# Side-chain swaps in a minibinder against a Bacillota HTH domain protein

The target is an HTH domain protein from Bacillota.

Target sequence: MERKVLIKCRGKQSRPELAKKLGITPQMLGALERGDRTPSLALAKTIADYFGVTVDEIFFNQKRNDTCLKITESTKEVI

Starting binder sequence: SERARRREQERTLSRWFRQLERAARRVGDRRAERIARIARRRLPSMSFSSALNLALRLLERPGMEAVLAALGDD

Predicted structure:
Amino acid sequence: MERKVLIKCRGKQSRPELAKKLGITPQMLGALERGDRTPSLALAKTIADYFGVTVDEIFFNQKRNDTCLKITESTKEVI
Amino acid sequence: SERARRREQERTLSRWFRQLERAARRVGDRRAERIARIARRRLPSMSFSSALNLALRLLERPGMEAVLAALGDD
Repeated sequence: MERKVLIKCRGKQSRPELAKKLGITPQMLGALERGDRTPSLALAKTIADYFGVTVDEIFFNQKRNDTCLKITESTKEVI
Repeated sequence: SERARRREQERTLSRWFRQLERAARRVGDRRAERIARIARRRLPSMSFSSALNLALRLLERPGMEAVLAALGDD
């Protein structure tokens, strides 16, 4: 199942550009977005911290989508 | 489906507690090691939120995040 919150957090960035910032390959980022691979705990925390959201919001698709959308826009602008 | 989602959540948390156990052993944190081992065994009887919060608390212990990152994925 696609991780829609992660895809929205990436937004307009290309997979190669975001993957470089996260320290992973674009192929790994794509697999994470498609739900084909599960991140390590350390990687999950790194990605969640980068976007200013919780791990459950971004990787487990909990009922907090509106919070992620707001944080994602603000986080991109601050960085 | 809901059942498939729960199974994937359990697989993910099981992997994460295994990683935490290894990291705790590396830093010499025997309490964290024991907690991670027990949590992995009891995972089917834990709520998702409780298990996730426990994993995150273990990650916050001294040295855990750095060692876990050094151990790598998979």

All structures and outcomes described here come from computation, and none has been measured by experiment.

## L52H

Introducing L52H into the binder sharply lowers its predicted affinity for the target. In the starting design, L52 sits on the binder's third helix and packs against target D56. With histidine there, the model no longer places the binder with confidence, so there are no new contacts to read. A rigid, polar ring may fit poorly where leucine lay, even beside an acidic residue. The starting design remains the running best.

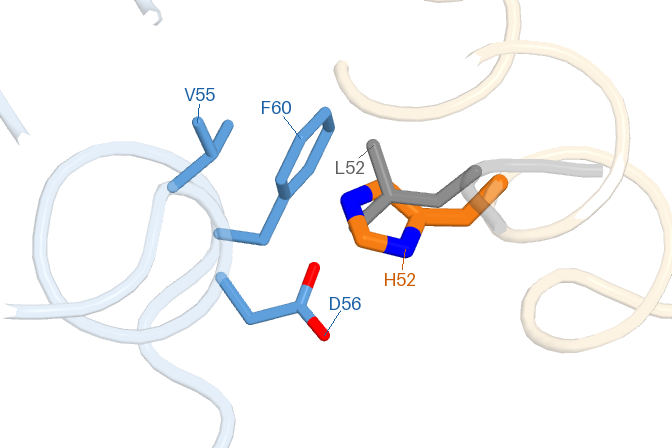
L52H is shown near target V55, D56 and F60, with the old side chain in gray, the new one in orange and the target's residues in blue. These views use one predicted model apiece and draw its polar contacts as dashes; the text follows the consensus of the predictions, so the two can differ.

## L20K + A69M

If L20K + A69M is introduced, the predicted verdict for binding is severe impairment. Binder L20, on the first helix, packs against target L41, while A69, on the fourth, only grazes target A42. The variant has no reliable bound arrangement. Lysine puts a charge where two leucines met, a plausible cost, but the longer methionine could also crowd the target. The two effects cannot be separated, and neither swap is kept.

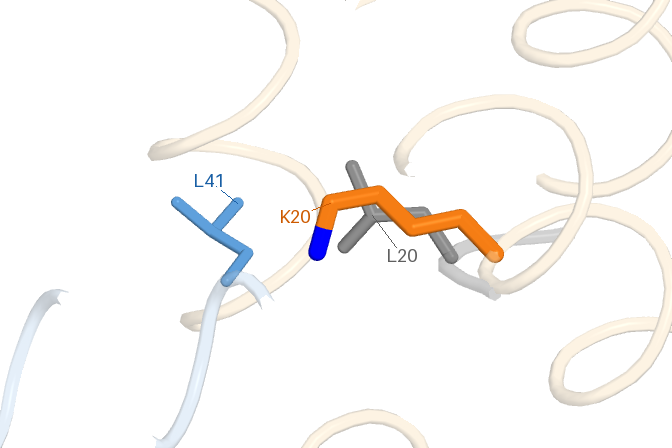
L20K is shown beside target L41.

## E10L + W16R

Should the binder carry E10L + W16R, its affinity is expected to fall steeply. Both positions are on the first helix. E10 has no lasting contact with the target, whereas W16 hydrogen-bonds to the backbone of target P39 and packs against target S40, L41, A44, V55 and F60.

The model finds no convincing placement for this variant. Arginine can donate hydrogen bonds, but it is a poor substitute for a broad indole ring in a largely nonpolar site. Losing W16 is therefore the likelier cause, although E10L is not tested alone. Both swaps are dropped.

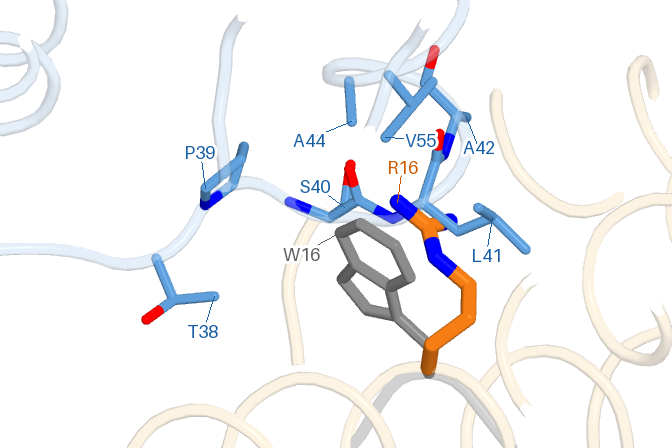
W16R is shown on the earlier design's pose, among target T38, P39, S40, L41, A42, A44 and V55.

## A55E + L59S

The variant A55E + L59S gives a large predicted loss of affinity. On the binder's third helix, A55 lightly touches target L41, and L59 packs against target L41 and K45. After the swaps, the binder's position becomes uncertain. Glutamate brings a charge toward the target's leucine, and serine removes most of a side chain that covered it. Either could spoil a hydrophobic contact, and the running best stays as it is.

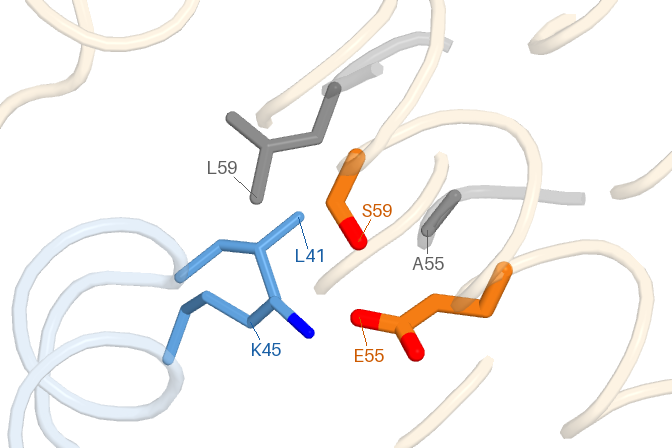
L59S and A55E are shown with target L41 and K45.

## T12L

Introducing T12L lowers the binder's predicted affinity. T12, on the first helix, packs against target T38 and F60. Leucine keeps both contacts and also reaches target P39, so the contacts alone do not explain the decline. Threonine's compact shape may simply suit the space better. Touching more of the target does not guarantee a better design, and T12 is retained.

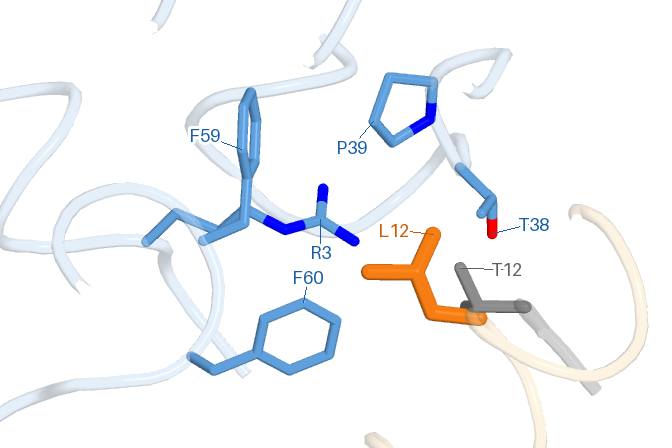
T12L is shown with target R3, T38, P39, F59 and F60.

## L52V + L59V

With L52V + L59V, the predicted verdict is impaired binding. These third-helix leucines pack against target D56 and against target L41 and K45, respectively, and the double valine variant cannot be placed confidently. Valine is still hydrophobic, but it is shorter, and its branch next to the backbone is less favorable in a helix. Lost reach or a less stable helix could be responsible, at either position. The pair is set aside.

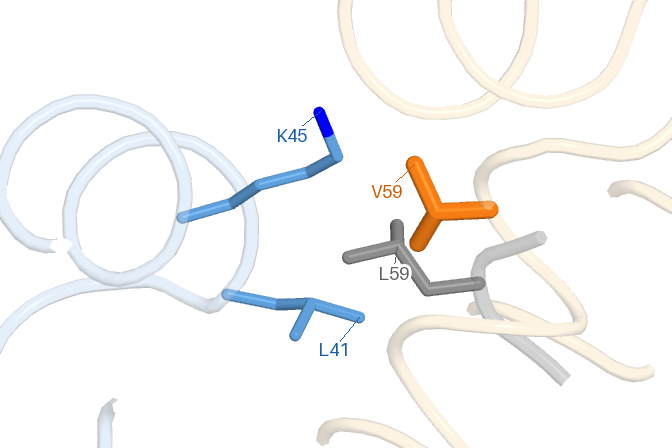
L59V is shown next to target L41 and K45.

## E60D

Should the binder carry E60D, its predicted affinity holds about steady. Neither glutamate nor aspartate at this third-helix position makes a persistent contact with the target. The swap preserves the negative charge and shortens a side chain that the interface appears not to use. With no advantage to carry forward, the running best keeps E60.

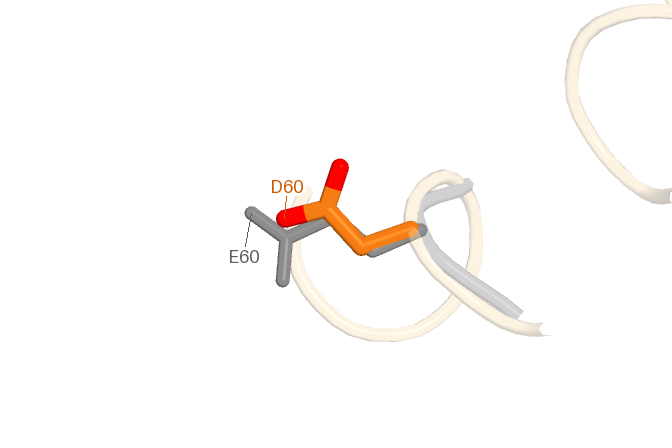
E60D is shown with no target residue close enough to be drawn.

## F48I + L52S

The variant F48I + L52S comes out near parity in predicted affinity. On the binder's third helix, F48 packs against target F60 and L52 against target D56. Afterward, I48 still meets target F60 and also reaches target Q62, while S52 packs against target F60.

Other binder residues join in. Q9 hydrogen-bonds to the backbone of target F60, L13 packs against that same residue, and S49 hydrogen-bonds to target D56. These additions may offset the smaller side chains. Leucine at binder position 52 is thus replaceable, at least by serine in the company of I48, but the pair offers no clear gain and is not adopted.

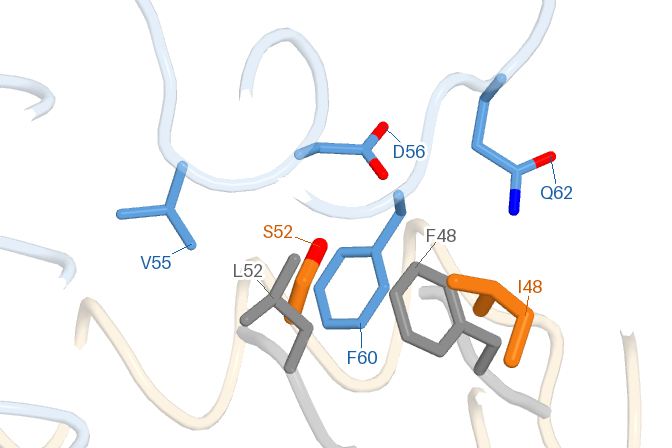
F48I and L52S are shown with target V55, D56, F60 and Q62.

## A55W + L56Y

Introducing A55W + L56Y reduces the binder's predicted affinity. Both third-helix residues make only glancing contact, A55 with target L41 and L56 with target L41 and V55. With the aromatic rings in place, the model settles on no dependable pose. Light contact need not mean spare room, and one or both rings may be too large for the gap. Neither is kept.

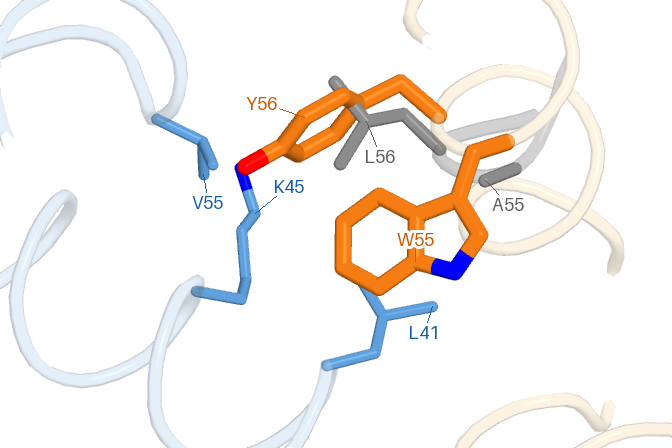
L56Y and A55W are shown on the earlier design's pose, near target L41, K45 and V55.

## L56N

If L56N is introduced alone, binding is predicted to suffer. Binder L56 brushes target L41 and V55, whereas asparagine holds no steady contact. Even a marginal leucine may help shield these nonpolar residues from water, or support the binder's own helix, and a short polar amide would do both less well. The starting design is still the running best.

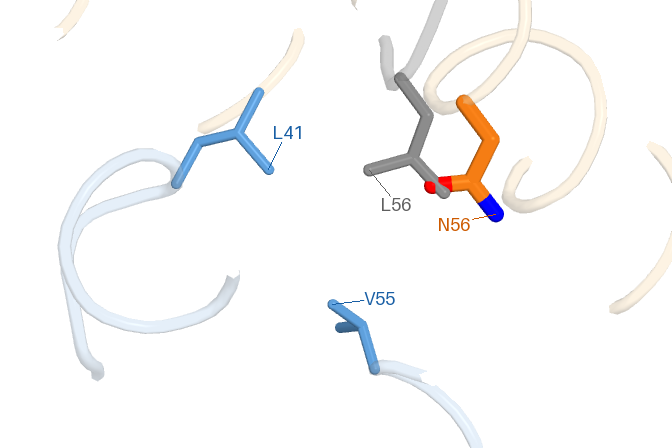
L56N is shown near target L41 and V55.

## T12N + L59Y

Should the binder carry T12N + L59Y, its predicted affinity falls. The original residues pack against separate parts of the target, T12 against T38 and F60, and L59 against L41 and K45. The variant's placement is too uncertain to assign contacts. Asparagine lacks threonine's methyl group and tyrosine is bulkier than leucine, so either site could lose its fit. Both swaps are discarded.

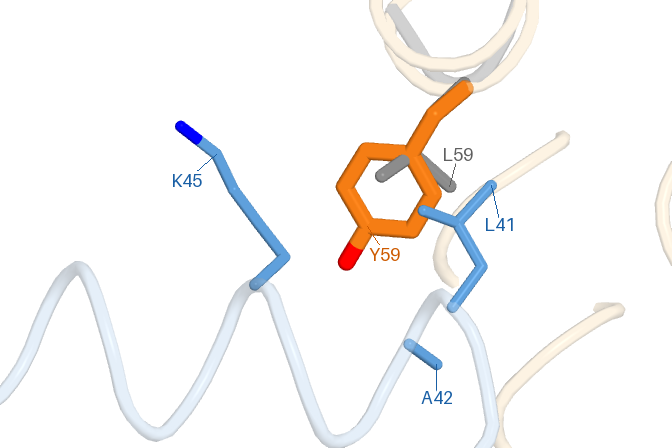
L59Y is shown on the earlier design's pose, beside target L41, A42 and K45.

## L68A

The variant L68A gives a predicted gain in affinity. L68, on the binder's fourth helix, packs against target L41. Alanine gives up that contact and only skims target A42, so added packing does not account for the gain. One possibility is that target L41, already covered by binder W16, L20 and L59, is better accommodated with one less bulky neighbor. Alanine also suits a helix well. L68A is carried forward as the new running best.

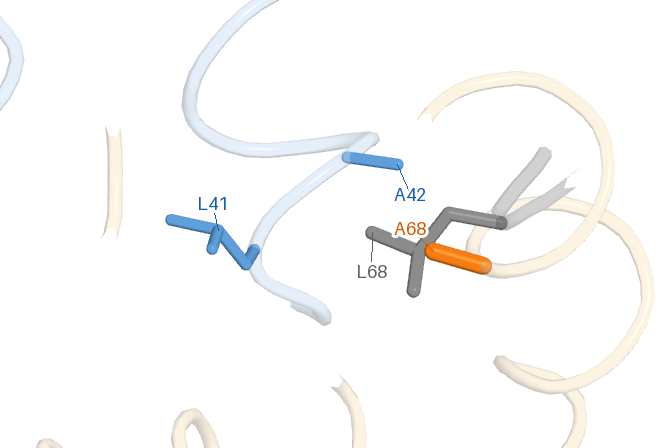
L68A is shown with target L41 and A42.

## E10R

Introducing E10R into the running best leaves its predicted affinity about the same. This first-helix position makes no stable target contact with either side chain, which probably explains why even a charge reversal matters so little. The result also supports the reading that W16R drove the earlier loss with E10L + W16R, though arginine is no direct test of leucine. E10R is not retained.

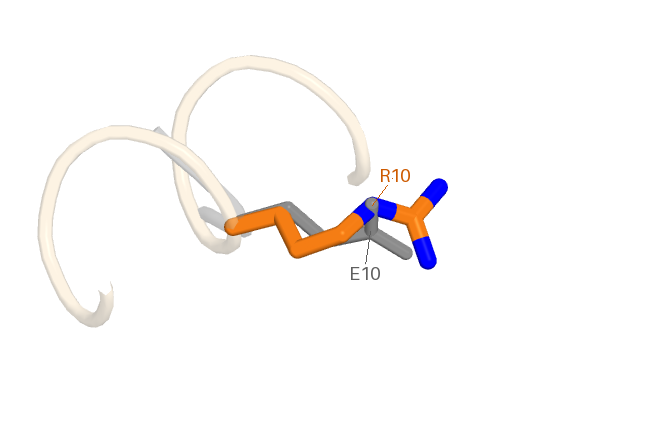
E10R is shown with no target residue near enough to appear.

## M64P

If M64P is introduced, the predicted verdict is weaker binding. Position 64, on the binder's fourth helix, has no consistent target contact as methionine or proline. The contact changes appear elsewhere: binder Q19 stops packing against target S40 and loses its hydrogen bond to the backbone of target L41. Proline restricts the backbone and lacks an amide hydrogen, so it may disturb how the binder's helices sit. The lost contacts could be a symptom of that disturbance. M64 stays.

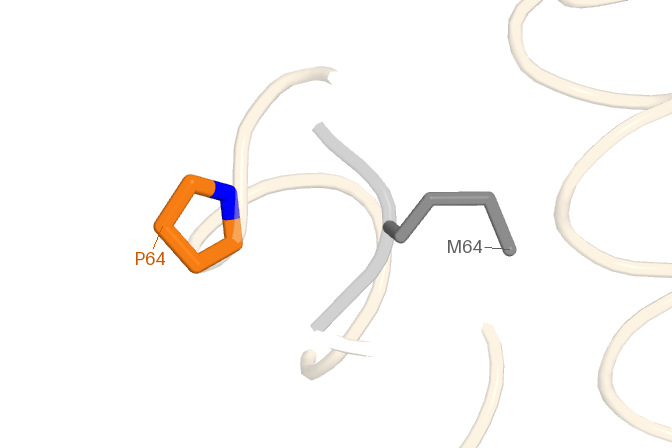
M64P is shown with the old binder laid onto the new pose and no target residue close enough to be drawn.

## E60Q

Should the binder carry E60Q, its affinity is expected to change little. In the running best, E60 on the third helix just reaches target K45, and glutamine does the same. Removing a negative charge near a lysine might seem costly, but so slight a contact apparently contributes little. The running best is unchanged.

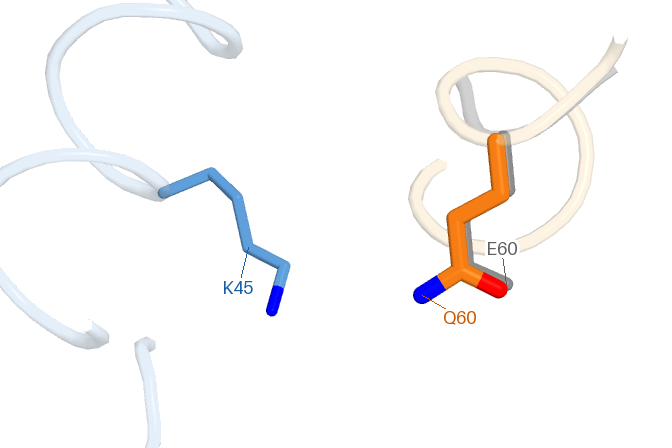
E60Q is shown near target K45.

## Q9L + T12L

The variant Q9L + T12L shows a large predicted loss of affinity. On the binder's first helix, Q9 only grazes target F60 in the running best, while L9 packs against it. L12 meets target T38 and F60, just as threonine does.

The contacts therefore offer no clear explanation, although two leucines might crowd the target's phenylalanine. T12L was unfavorable alone in the starting design, but that background differs, so the share due to Q9L is uncertain. Neither swap is carried forward.

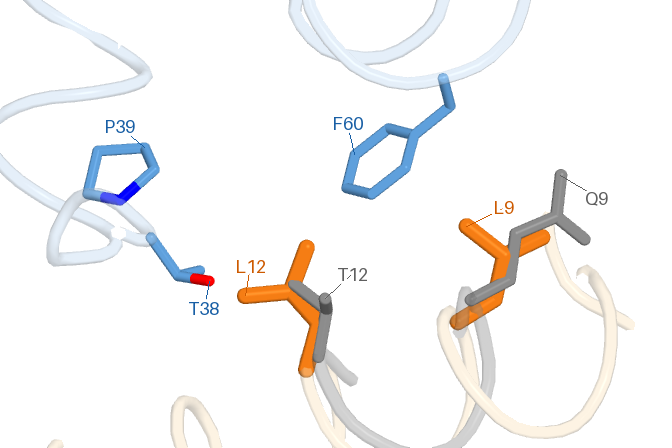
T12L and Q9L are shown with target T38, P39 and F60.

## R5S + Q19T

Introducing R5S + Q19T raises the binder's predicted affinity. R5, in the N-terminal loop, makes faint contact with target F60, N61 and Q62. Q19, on the first helix, packs against target S40 and hydrogen-bonds to the backbone of target L41. Neither S5 nor T19 keeps a steady target contact.

Instead, the binder shifts and its N-terminus engages. Binder E2 and A4 form backbone-to-backbone hydrogen bonds with target Q62 and F60, respectively, and binder R3 forms a salt bridge with target D56. Removing the long arginine may let the loop lie closer, or releasing the glutamine may permit the shift. Neither swap can be credited alone, and both enter the running best.

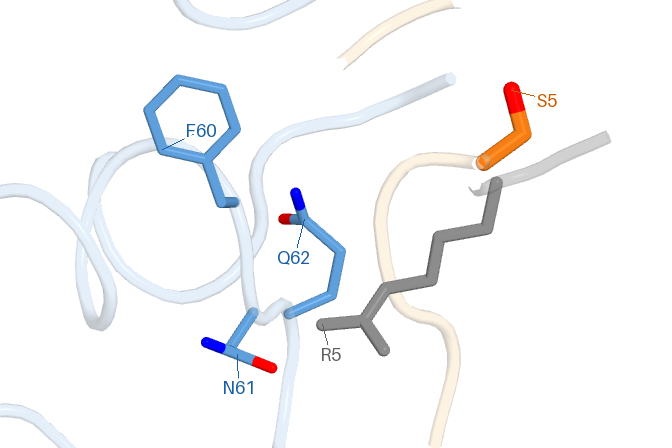
R5S is shown with target F60, N61 and Q62.

## The final design

The best design overall combines R5S + Q19T + L68A. Its modelled interface is confident, and it is predicted to bind far better than the starting design.

Final binder sequence: SERASRREQERTLSRWFRTLERAARRVGDRRAERIARIARRRLPSMSFSSALNLALRLLERPGMEAVAAALGDD

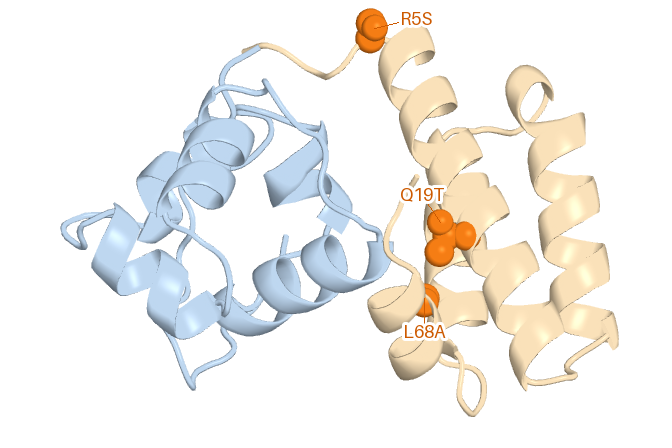
The final complex is shown with the target in pale blue, the binder in pale orange and the side chains that differ from the start as orange spheres.

## What this target wants from a binder

The predictions favor a hydrophobic center built around binder W16, whose ring spans the target surface from L41 to F60 and hydrogen-bonds to the backbone of target P39. Leucines at binder positions 20 and 59 cover target L41, with L59 also meeting target K45, though these three binder positions were changed only in pairs with other swaps. Compact T12 suits target T38 and F60. Binder F48 and L52 pack around target D56 and F60, where isoleucine and serine together do about as well.

At the edge, the models favor an N-terminal loop lying along target F60 through K63, held by backbone hydrogen bonds from binder E2 and A4 and by the salt bridge from binder R3 to target D56. That arrangement appears with the shorter S5 and T19 together. Alanine is preferred to leucine at binder position 68, while the swaps tried singly at 10 and 60 make little difference.

The predictions argue against charged or small polar residues facing target L41, paired aromatics at binder positions 55 and 56, leucine at 12, histidine at 52 and proline at 64. Against this target, they favor a close fit over added bulk.